# A nanobody against a Sulfurovum heat-shock protein

A proline, followed by a second proline and a leucine, forms a nonpolar stretch of loop on this target, a heat-shock protein from an unclassified Sulfurovum. Nearby helices add charged and polar side chains to the site. All structures and binding outcomes described here were computed, not measured.

Target sequence: MLTFEEEIHKALEVLNLPPLITKADIKRQYHHEAKKHHPDIGGDALKMEEISRAYKLLMSYIDNFRYTFNHEEINRVFPELGHNDKFKL

Starting nanobody: EVQLVESGGGLVQPGGSLRLSCAASDYTSSILQMGWYRQAPGKGREFVAAINRGGSTAYADSVKGRFTISRDNSKNTVYLQMNSLRAEDTAVYYCAATVYEGGFEWYWGQGTQVTVSS

Predicted complex (target, then binder):
Amino acid sequence: MLTFEEEIHKALEVLNLPPLITKADIKRQYHHEAKKHHPDIGGDALKMEEISRAYKLLMSYIDNFRYTFNHEEINRVFPELGHNDKFKL
Amino acid sequence: EVQLVESGGGLVQPGGSLRLSCAASDYTSSILQMGWYRQAPGKGREFVAAINRGGSTAYADSVKGRFTISRDNSKNTVYLQMNSLRAEDTAVYYCAATVYEGGFEWYWGQGTQVTVSS
Repeated sequence: MLTFEEEIHKALEVLNLPPLITKADIKRQYHHEAKKHHPDIGGDALKMEEISRAYKLLMSYIDNFRYTFNHEEINRVFPELGHNDKFKL
Repeated sequence: EVQLVESGGGLVQPGGSLRLSCAASDYTSSILQMGWYRQAPGKGREFVAAINRGGSTAYADSVKGRFTISRDNSKNTVYLQMNSLRAEDTAVYYCAATVYEGGFEWYWGQGTQVTVSS
């Protein structure tokens, strides 16, 4: 039996997603994985269902997140703006 | 292809510290984030910490306050400073990097053993 935290982490794993991602990243990755497993091209219907459930759970998490709009949270949204960095990851 | 080389593992007493390093080569400009995962014998791989290009970090609850991930952009290297080590931290620690090329692709290092024992 999985806790909700374990279900969220499982959903990320199902979609091959790392942490520190955006809603757009989740959407793009869902479409990428769905193409690989689409029933019309002989994909595994059980895998496709698993992918869809994972996506739905992650989107529910995102859509129900409550923002504080404090200084720290705002700066996390724009993490690339604060560095003069000649070498990038 | 991203190549990852880990170092810094070893044997340490409970309460001790270790610093792991992971140097990345090749696709360094395309790496979106790097992180550390660990695997104890007979268990699945567990997320430990991650850092992205903007410097944002994430930690597993089990290591928050004890472990710190950081990076050295001049050397394309990430570090994991591990303080207040406990027996349950014993595992092989793997560096991971993710790249976006039509989907997320994962690259892994060879792993470095960390053993916390009296």

Numbering is sequential along each chain and follows no antibody scheme. In the starting model, all three of the binder's recognition loops (CDR1, CDR2 and CDR3) met the target's Pro18–Pro19–Leu20 stretch, and CDR3 also reached the target helix bearing Asp25, Arg28, Gln29 and His32. Each trial modified the working design, the best so far, and was compared with it.

## Trial 1: Ala50Leu/Gly54Lys

In CDR2, Ala50 grazed target Pro19 and Leu20, while the Gly54 backbone hydrogen-bonded to target His83. Following Ala50Leu/Gly54Lys, the complex showed severely impaired predicted binding, and the pair was dropped. The binder could not be placed reliably. Leucine may have crowded the target loop, but this trial could not separate the two substitutions.

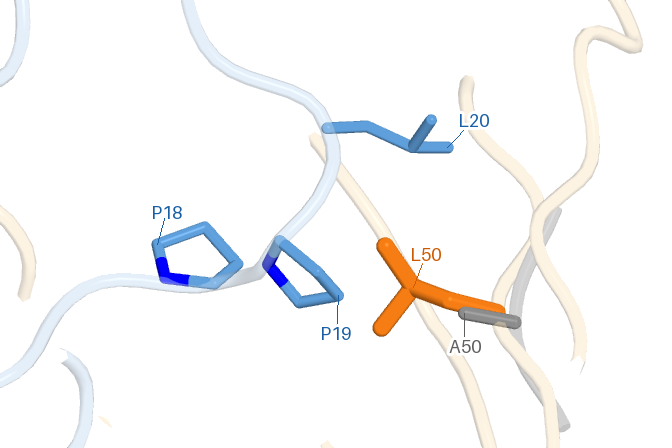
Ala50Leu beside target Pro18, Pro19 and Leu20, with the old side chain in gray, the new one in orange and target residues in blue. Only one of the repeated predictions is pictured each time, with dashes for its possible hydrogen bonds; the description keeps to bonds found in a majority of the models.

## Trial 2: Thr57Val

Thr57 of CDR2 lightly touched target Leu20 and Arg76. Carrying Thr57Val, the binder was predicted to bind much like the working design, which was retained. Valine still brushed Leu20, while binder Gln33 stopped packing there and binder Tyr100 lost its hydrogen bond to target Arg28. The threonine hydroxyl apparently contributed little.

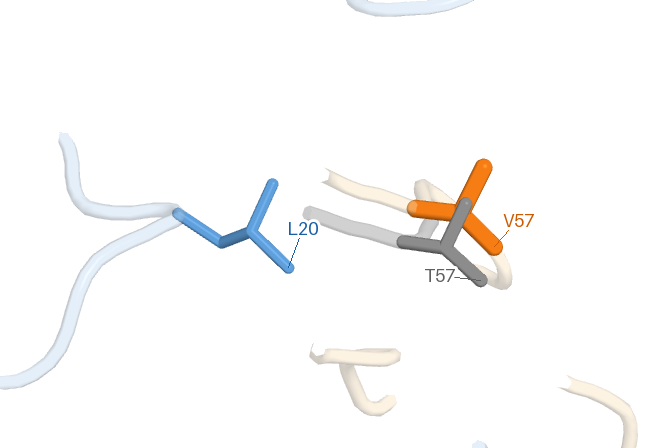
Thr57Val beside target Leu20.

## Trial 3: Ala50Ile

Ala50Ile put a branched side chain in place of the methyl group bordering target Pro19 and Leu20. With this substitution, predicted binding weakened, and alanine stayed. No trustworthy pose emerged, so a shortage of room beside the loop was only a plausible explanation.

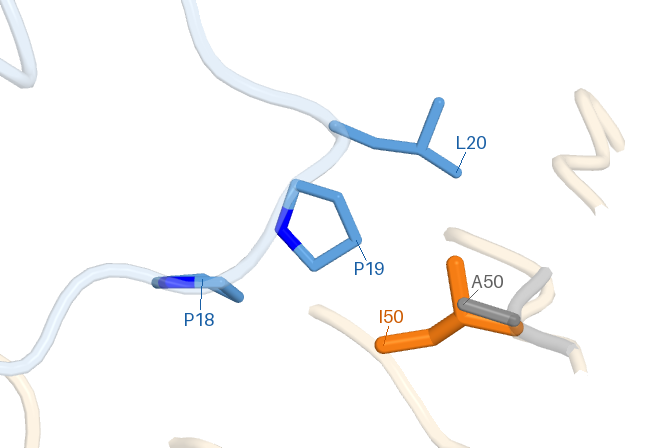
Ala50Ile beside target Pro18, Pro19 and Leu20.

## Trial 4: Gly54Lys/Ser56Ile

In CDR2, Gly54 had its backbone hydrogen bond to target His83, and Ser56 made only glancing contact with target Leu20, Arg76 and Pro79. With Gly54Lys/Ser56Ile in place, the modelled binder appeared to outbind the working design, and it replaced it.

Lys54 gave up the His83 bond and lay against Pro79, while Ile56 packed against Arg76 and Pro79. Covering the proline ring and the arginine's carbon chain probably added useful nonpolar contact, although neither substitution could be credited alone. The gain came despite the loss of binder Gln33's packing with Leu20 and binder Tyr100's hydrogen bond to target Arg28.

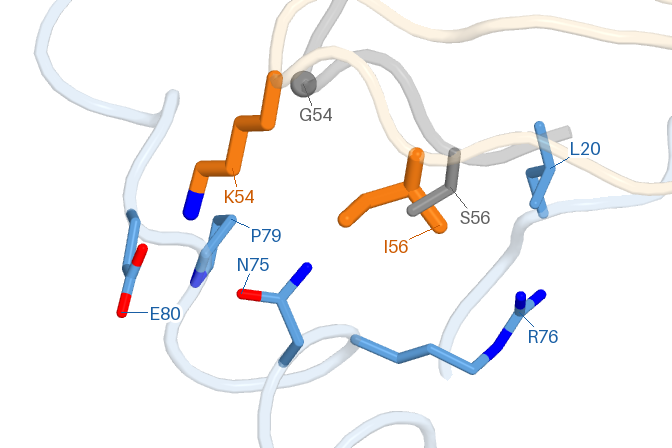
Gly54Lys/Ser56Ile with target Leu20, Asn75, Arg76, Pro79 and Glu80.

## Trial 5: Asn52Ile/Trp106Ile

Asn52 of CDR2 skimmed target Leu20. Trp106 of CDR3 rested on target Pro18 and made hydrogen bonds to target Asn16, including its backbone. Relative to the working design, Asn52Ile/Trp106Ile weakened the predicted association and was discarded.

Ile52 and binder Gln33 now packed against Leu20, and Ile106 against target Asn16, Leu17 and Pro18, but the tryptophan's hydrogen bonds were gone. The added packing may not have repaid their loss, though Ile52 could also have been responsible.

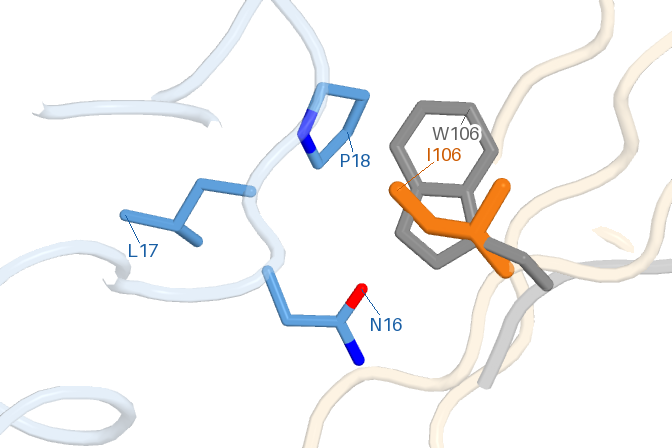
Trp106Ile beside target Asn16, Leu17 and Pro18.

## Trial 6: Asn52Asp

Asn52Asp exchanged the amide at the edge of target Leu20 for a carboxylate of similar shape. Following this substitution, the complex showed improved predicted binding, and Asp52 joined the working design. Aspartate touched Leu20 just as lightly, so the contacts did not explain the gain.

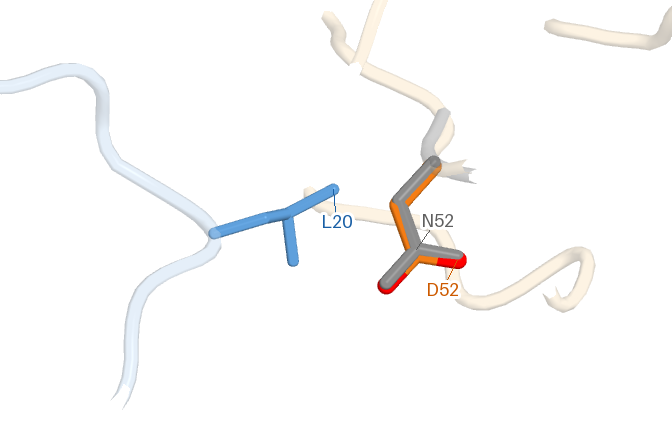
Asn52Asp beside target Leu20.

## Trial 7: Thr98Ile/Tyr100Arg

In CDR3, Thr98 lay against target Pro18 and Tyr100 against target Arg28. Carrying Thr98Ile/Tyr100Arg, the binder was expected to bind about as well as the working design, and the pair was not kept.

Ile98 preserved the proline contact. Arg100 formed a salt bridge with target Asp25 but also lay against the positively charged Arg28, so attraction and repulsion may have cancelled. The backbone hydrogen bond to target His32 passed from binder Gly102 to Gly103.

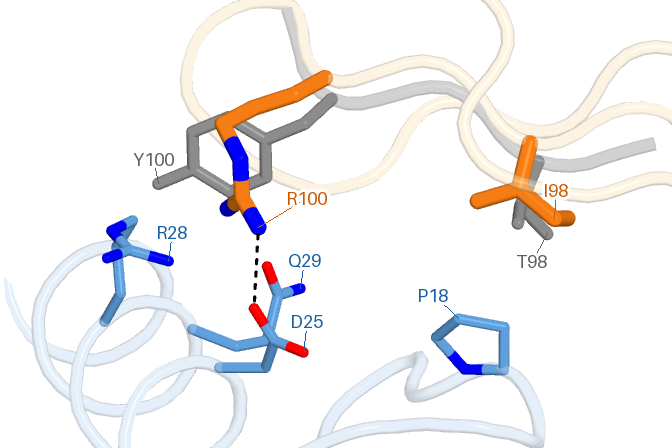
Thr98Ile/Tyr100Arg with target Pro18, Asp25, Arg28 and Gln29.

## Trial 8: Tyr100Arg/Glu105Gly

Tyr100 leaned on target Arg28, whereas Glu105, also in CDR3, had no lasting target contact. With Tyr100Arg/Glu105Gly, predicted binding held steady, and the working design stood.

Arg100 again paired with target Asp25 while lying close to Arg28, suggesting the same trade-off. The pose shifted, bringing binder Ile31 onto target Leu89 and binder Asp52 onto target Leu20, while binder Phe104 and Trp106 each lost a hydrogen bond to target Asn16.

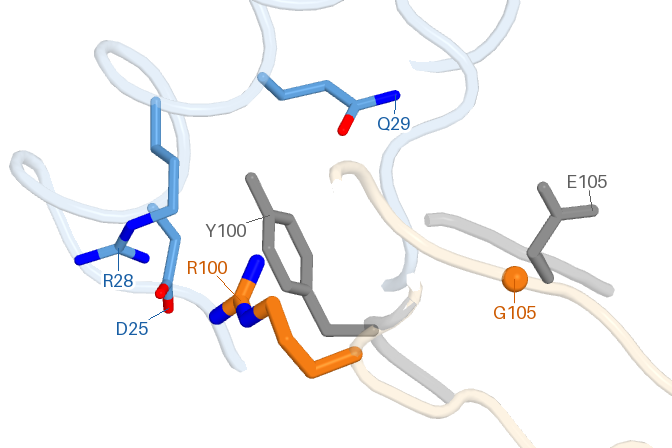
Tyr100Arg/Glu105Gly with target Asp25, Arg28 and Gln29.

## Trial 9: Ala50Ile/Tyr100Leu

By now Ala50 packed against target Leu20, and Tyr100 still met target Arg28. With Ala50Ile/Tyr100Leu in place, the modelled binder appeared to underperform the working design and was set aside.

Ile50 contacted target Pro19 and Leu20, and Leu100 stayed on Arg28, but binder Gly102 lost its hydrogen bond to target His32. Since Ala50Ile had also been unfavorable alone, bulk at position 50 was the likelier cause, although losing the aromatic ring may have contributed.

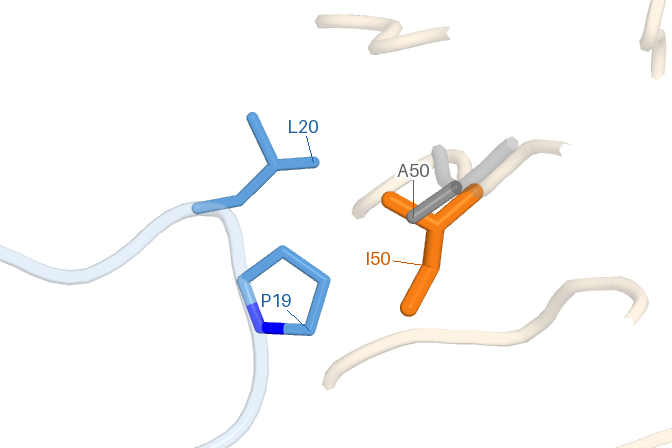
Ala50Ile beside target Pro19 and Leu20.

## Trial 10: Gly103Asp

Gly103 of CDR3 only brushed target Gln29 and His32. Relative to the working design, Gly103Asp weakened the computed association, so glycine remained.

Aspartate hydrogen-bonded to target Asn16 and Gln29 and rested on His32, but its charge came near target Glu33. Binder Phe104 lost its backbone bond to Gln29, and binder Trp106 its bond to the Asn16 backbone. The new bonds thus seemed to displace existing ones while adding repulsion.

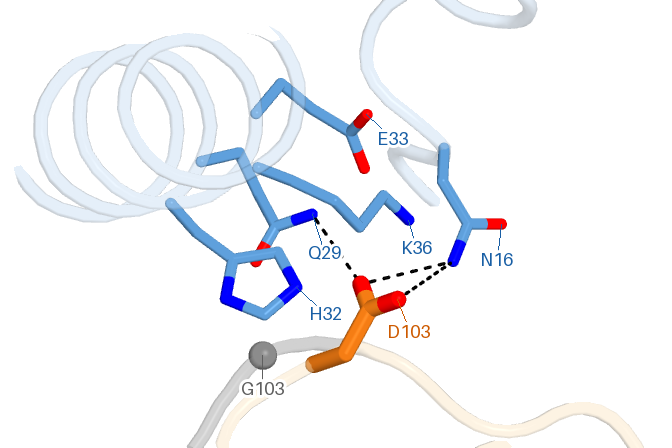
Gly103Asp with target Asn16, Gln29, His32, Glu33 and Lys36.

## Trial 11: Thr57Val

In the current working design, Thr57 hydrogen-bonded through its backbone to target Arg76. Following Thr57Val, the complex showed essentially unchanged predicted binding, and threonine was retained. Valine made the same bond, presumably because a side chain of similar shape left the backbone undisturbed.

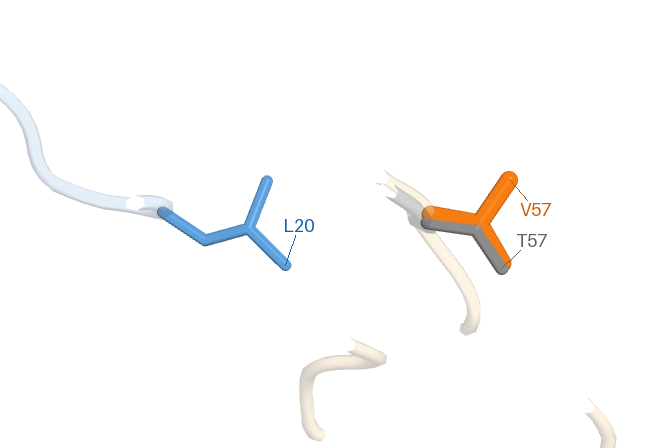
Thr57Val next to target Leu20.

## Trial 12: Ile56Arg/Gly102Tyr

Ile56 covered target Arg76 and Pro79, and the backbone of Gly102 in CDR3 bonded to target His32. Carrying Ile56Arg/Gly102Tyr, the binder was predicted to bind worse than the working design and was not kept.

Arg56 traded packing for hydrogen bonds to the backbone of target Arg76 and Val77, while Tyr102 traded the hydrogen bond for packing against His32. Either exchange could have been costly. Surface hydrogen bonds compete with water and may have been a poor replacement for isoleucine's nonpolar contact.

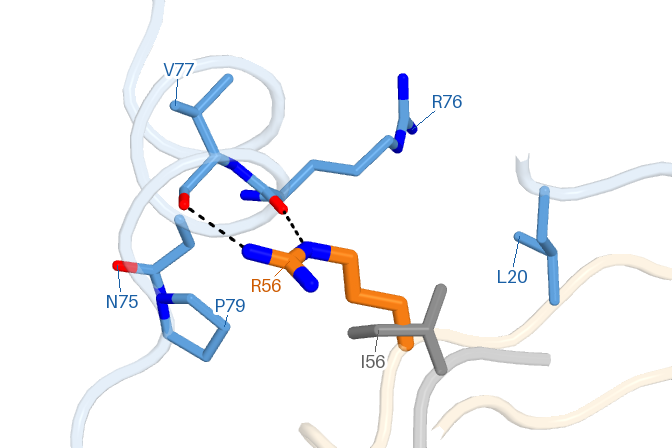
Ile56Arg with target Leu20, Asn75, Arg76, Val77 and Pro79.

## Trial 13: Thr57Val/Thr98Ile

Thr57 offered its backbone to target Arg76, and Thr98 sat against target Pro18. With Thr57Val/Thr98Ile, computed binding stayed about level, and neither substitution was adopted. Both contacts survived, suggesting that neither hydroxyl was essential. Binder Gln33 gained packing with target Pro19, while binder Trp106 lost its bond to the target Asn16 backbone.

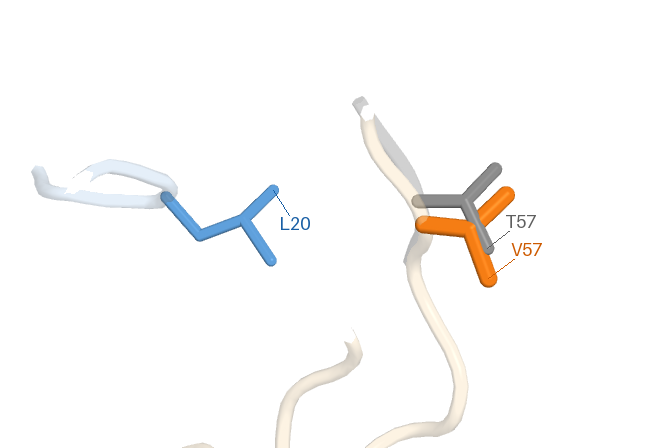
Thr57Val with target Leu20.

## Trial 14: Thr98Tyr/Trp106Phe

Thr98 and Trp106 both met target Pro18, and the tryptophan also hydrogen-bonded to target Asn16. With Thr98Tyr/Trp106Phe in place, the modelled binder appeared to fall short of the working design and was dropped.

Both new rings reached Pro18, and Phe106 also touched target Asn16 and Leu17, but without hydrogen bonds. The pose shifted, and CDR3 lost further bonds to target Asn16 and His32. As in trial 5, removing tryptophan was a plausible cause, although the bulky Tyr98 could also have displaced the loop.

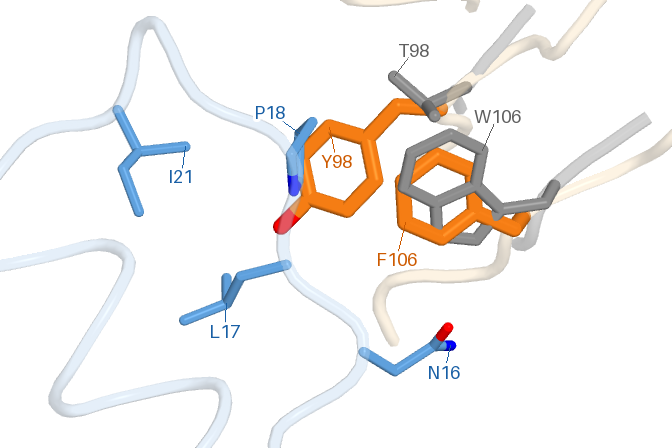
Thr98Tyr/Trp106Phe with target Asn16, Leu17, Pro18 and Ile21.

## Trial 15: Thr98Ile

Here the threonine against target Pro18 was changed alone. Relative to the working design, Thr98Ile did not appreciably alter the predicted association and was not carried forward. Isoleucine kept the proline contact. As in trial 13, binder Gln33 gained packing with target Pro19 and binder Trp106 lost its bond to the target Asn16 backbone, changes that may have offset each other.

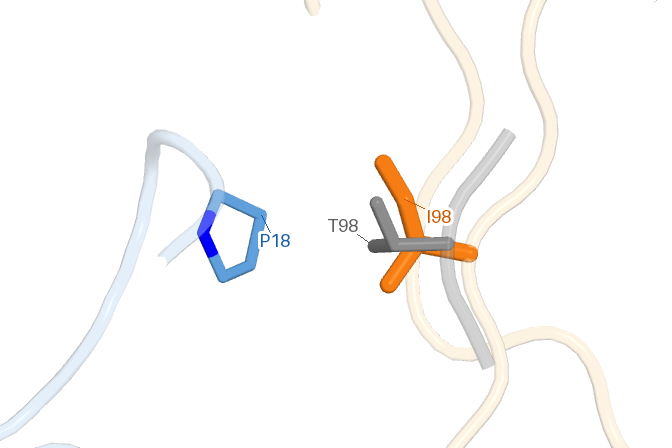
Thr98Ile beside target Pro18.

## Trial 16: Tyr100Phe/Phe104Val

Tyr100 rested on target Arg28. Phe104 of CDR3 spread over target Leu17, Pro18, Asp25 and Gln29, with backbone hydrogen bonds to target Asn16 and Gln29. Following Tyr100Phe/Phe104Val, the complex showed improved predicted binding, and this variant became the working design.

Phe100 packed against both Asp25 and Arg28. Val104 packed only against Gln29 but kept the backbone bonds. Binder Leu32 reached Pro18, binder Asp52 settled onto target Leu20, and the bond to target His32 moved from binder Gly102 to Gly103. The smaller side chains perhaps let the loops seat more closely, though their separate effects were not tested.

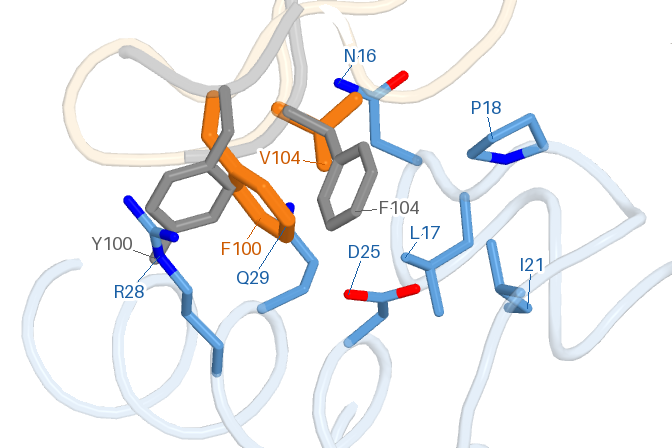
Tyr100Phe/Phe104Val with target Asn16, Leu17, Pro18, Ile21, Asp25, Arg28 and Gln29.

## Trial 17: Thr98Asn/Val104Tyr

Thr98 contacted target Pro18, while Val104 lay on target Gln29 and made backbone bonds to it and to target Asn16. Carrying Thr98Asn/Val104Tyr, the binder was predicted to bind far worse than the working design and was discarded.

Asn98 stayed on Pro18. Tyr104 recovered the broad contacts of the earlier phenylalanine and added a hydrogen bond to target Asp25. However, the pose shifted: binder Leu32 left Pro18, binder Phe100 left Asp25, and the framework's Asp61 approached the like-charged target Glu5. The large ring may have undone the closer seating, and a polar amide may have suited the proline poorly.

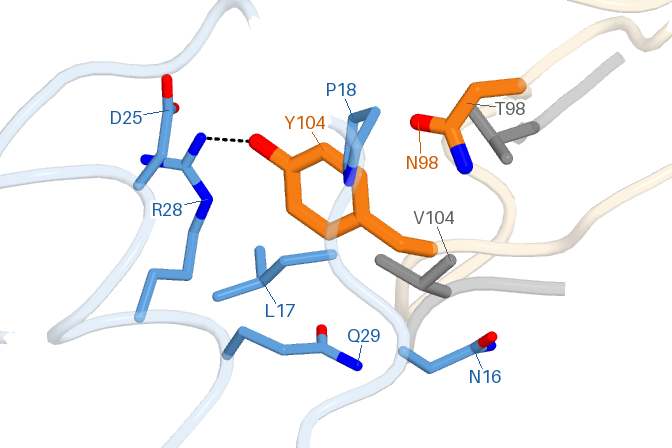
Thr98Asn/Val104Tyr with target Asn16, Leu17, Pro18, Asp25, Arg28 and Gln29.

## Trial 18: Gly103Arg

Gly103 now supplied the backbone hydrogen bond to target His32. With Gly103Arg, predicted binding weakened, and glycine was kept. Arginine lay against His32 without that bond, while binder Leu32 and Phe100 lost their packing with target Pro18 and Asp25, respectively. Since both charges had been unfavorable here, glycine's small size or backbone freedom probably mattered.

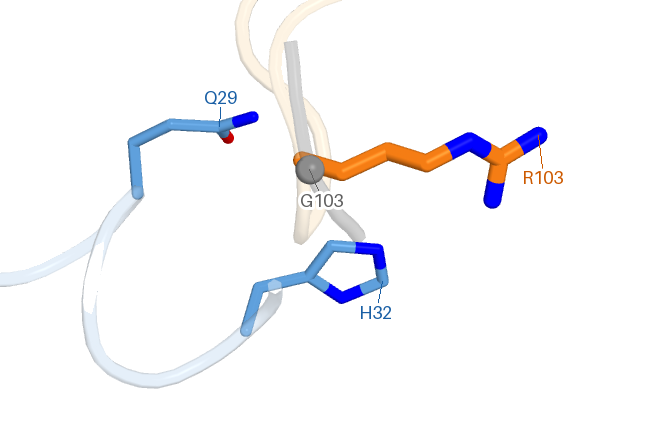
Gly103Arg beside target Gln29 and His32.

## The final design: Asn52Asp/Gly54Lys/Ser56Ile/Tyr100Phe/Phe104Val

The best design combined the substitutions of trials 4, 6 and 16. It was predicted to bind far better than the starting nanobody, with a confidently modelled interface.

Final sequence: EVQLVESGGGLVQPGGSLRLSCAASDYTSSILQMGWYRQAPGKGREFVAAIDRKGITAYADSVKGRFTISRDNSKNTVYLQMNSLRAEDTAVYYCAATVFEGGVEWYWGQGTQVTVSS

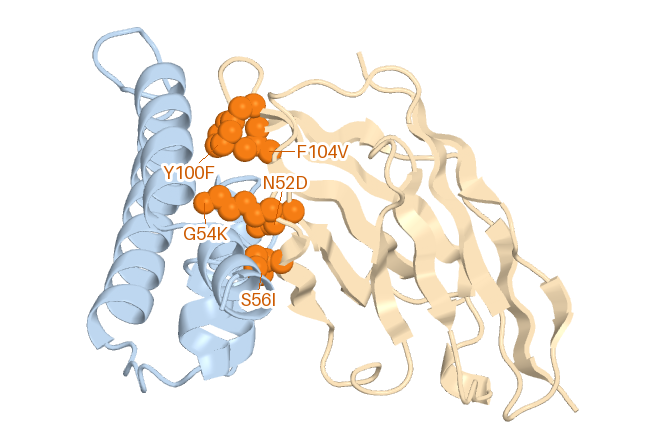
The whole final complex, with the target in pale blue, the binder in pale orange and the side chains that differ from the start as orange spheres.

## What this target wants from a binder

The predictions favored close coverage of the target's Pro18–Pro19–Leu20 loop. Binder Leu32, Gln33, Thr98 and Trp106 surrounded Pro18, Phe47 met Pro19, and Asp52, Ile56 and Ala58 met Leu20, with Gln33 also bonding to the loop's backbone. In CDR2, they favored a small residue at 50, aspartate over asparagine at 52, and Lys54 together with a nonpolar Ile56 against target Pro79. Position 57 bonded through its backbone and accepted threonine or valine.

In CDR3, the predictions favored threonine or isoleucine at 98, phenylalanine at 100 paired with a compact valine at 104, glycine at 103, and tryptophan at 106, which could both pack and hydrogen-bond. The final loop held hydrogen bonds to target Asn16, Gln29 and His32.

They disfavored bulk at binder position 50 and charged side chains at 103, and showed no benefit from arginine at 100 beside target Arg28. On the weaker evidence of paired substitutions, they also disfavored replacing Trp106 or introducing Ile52, Arg56, Asn98, Tyr98, Tyr102 or Tyr104. Several of these variants added contacts and still lost predicted binding, so each new contact had to be weighed against what it disturbed elsewhere.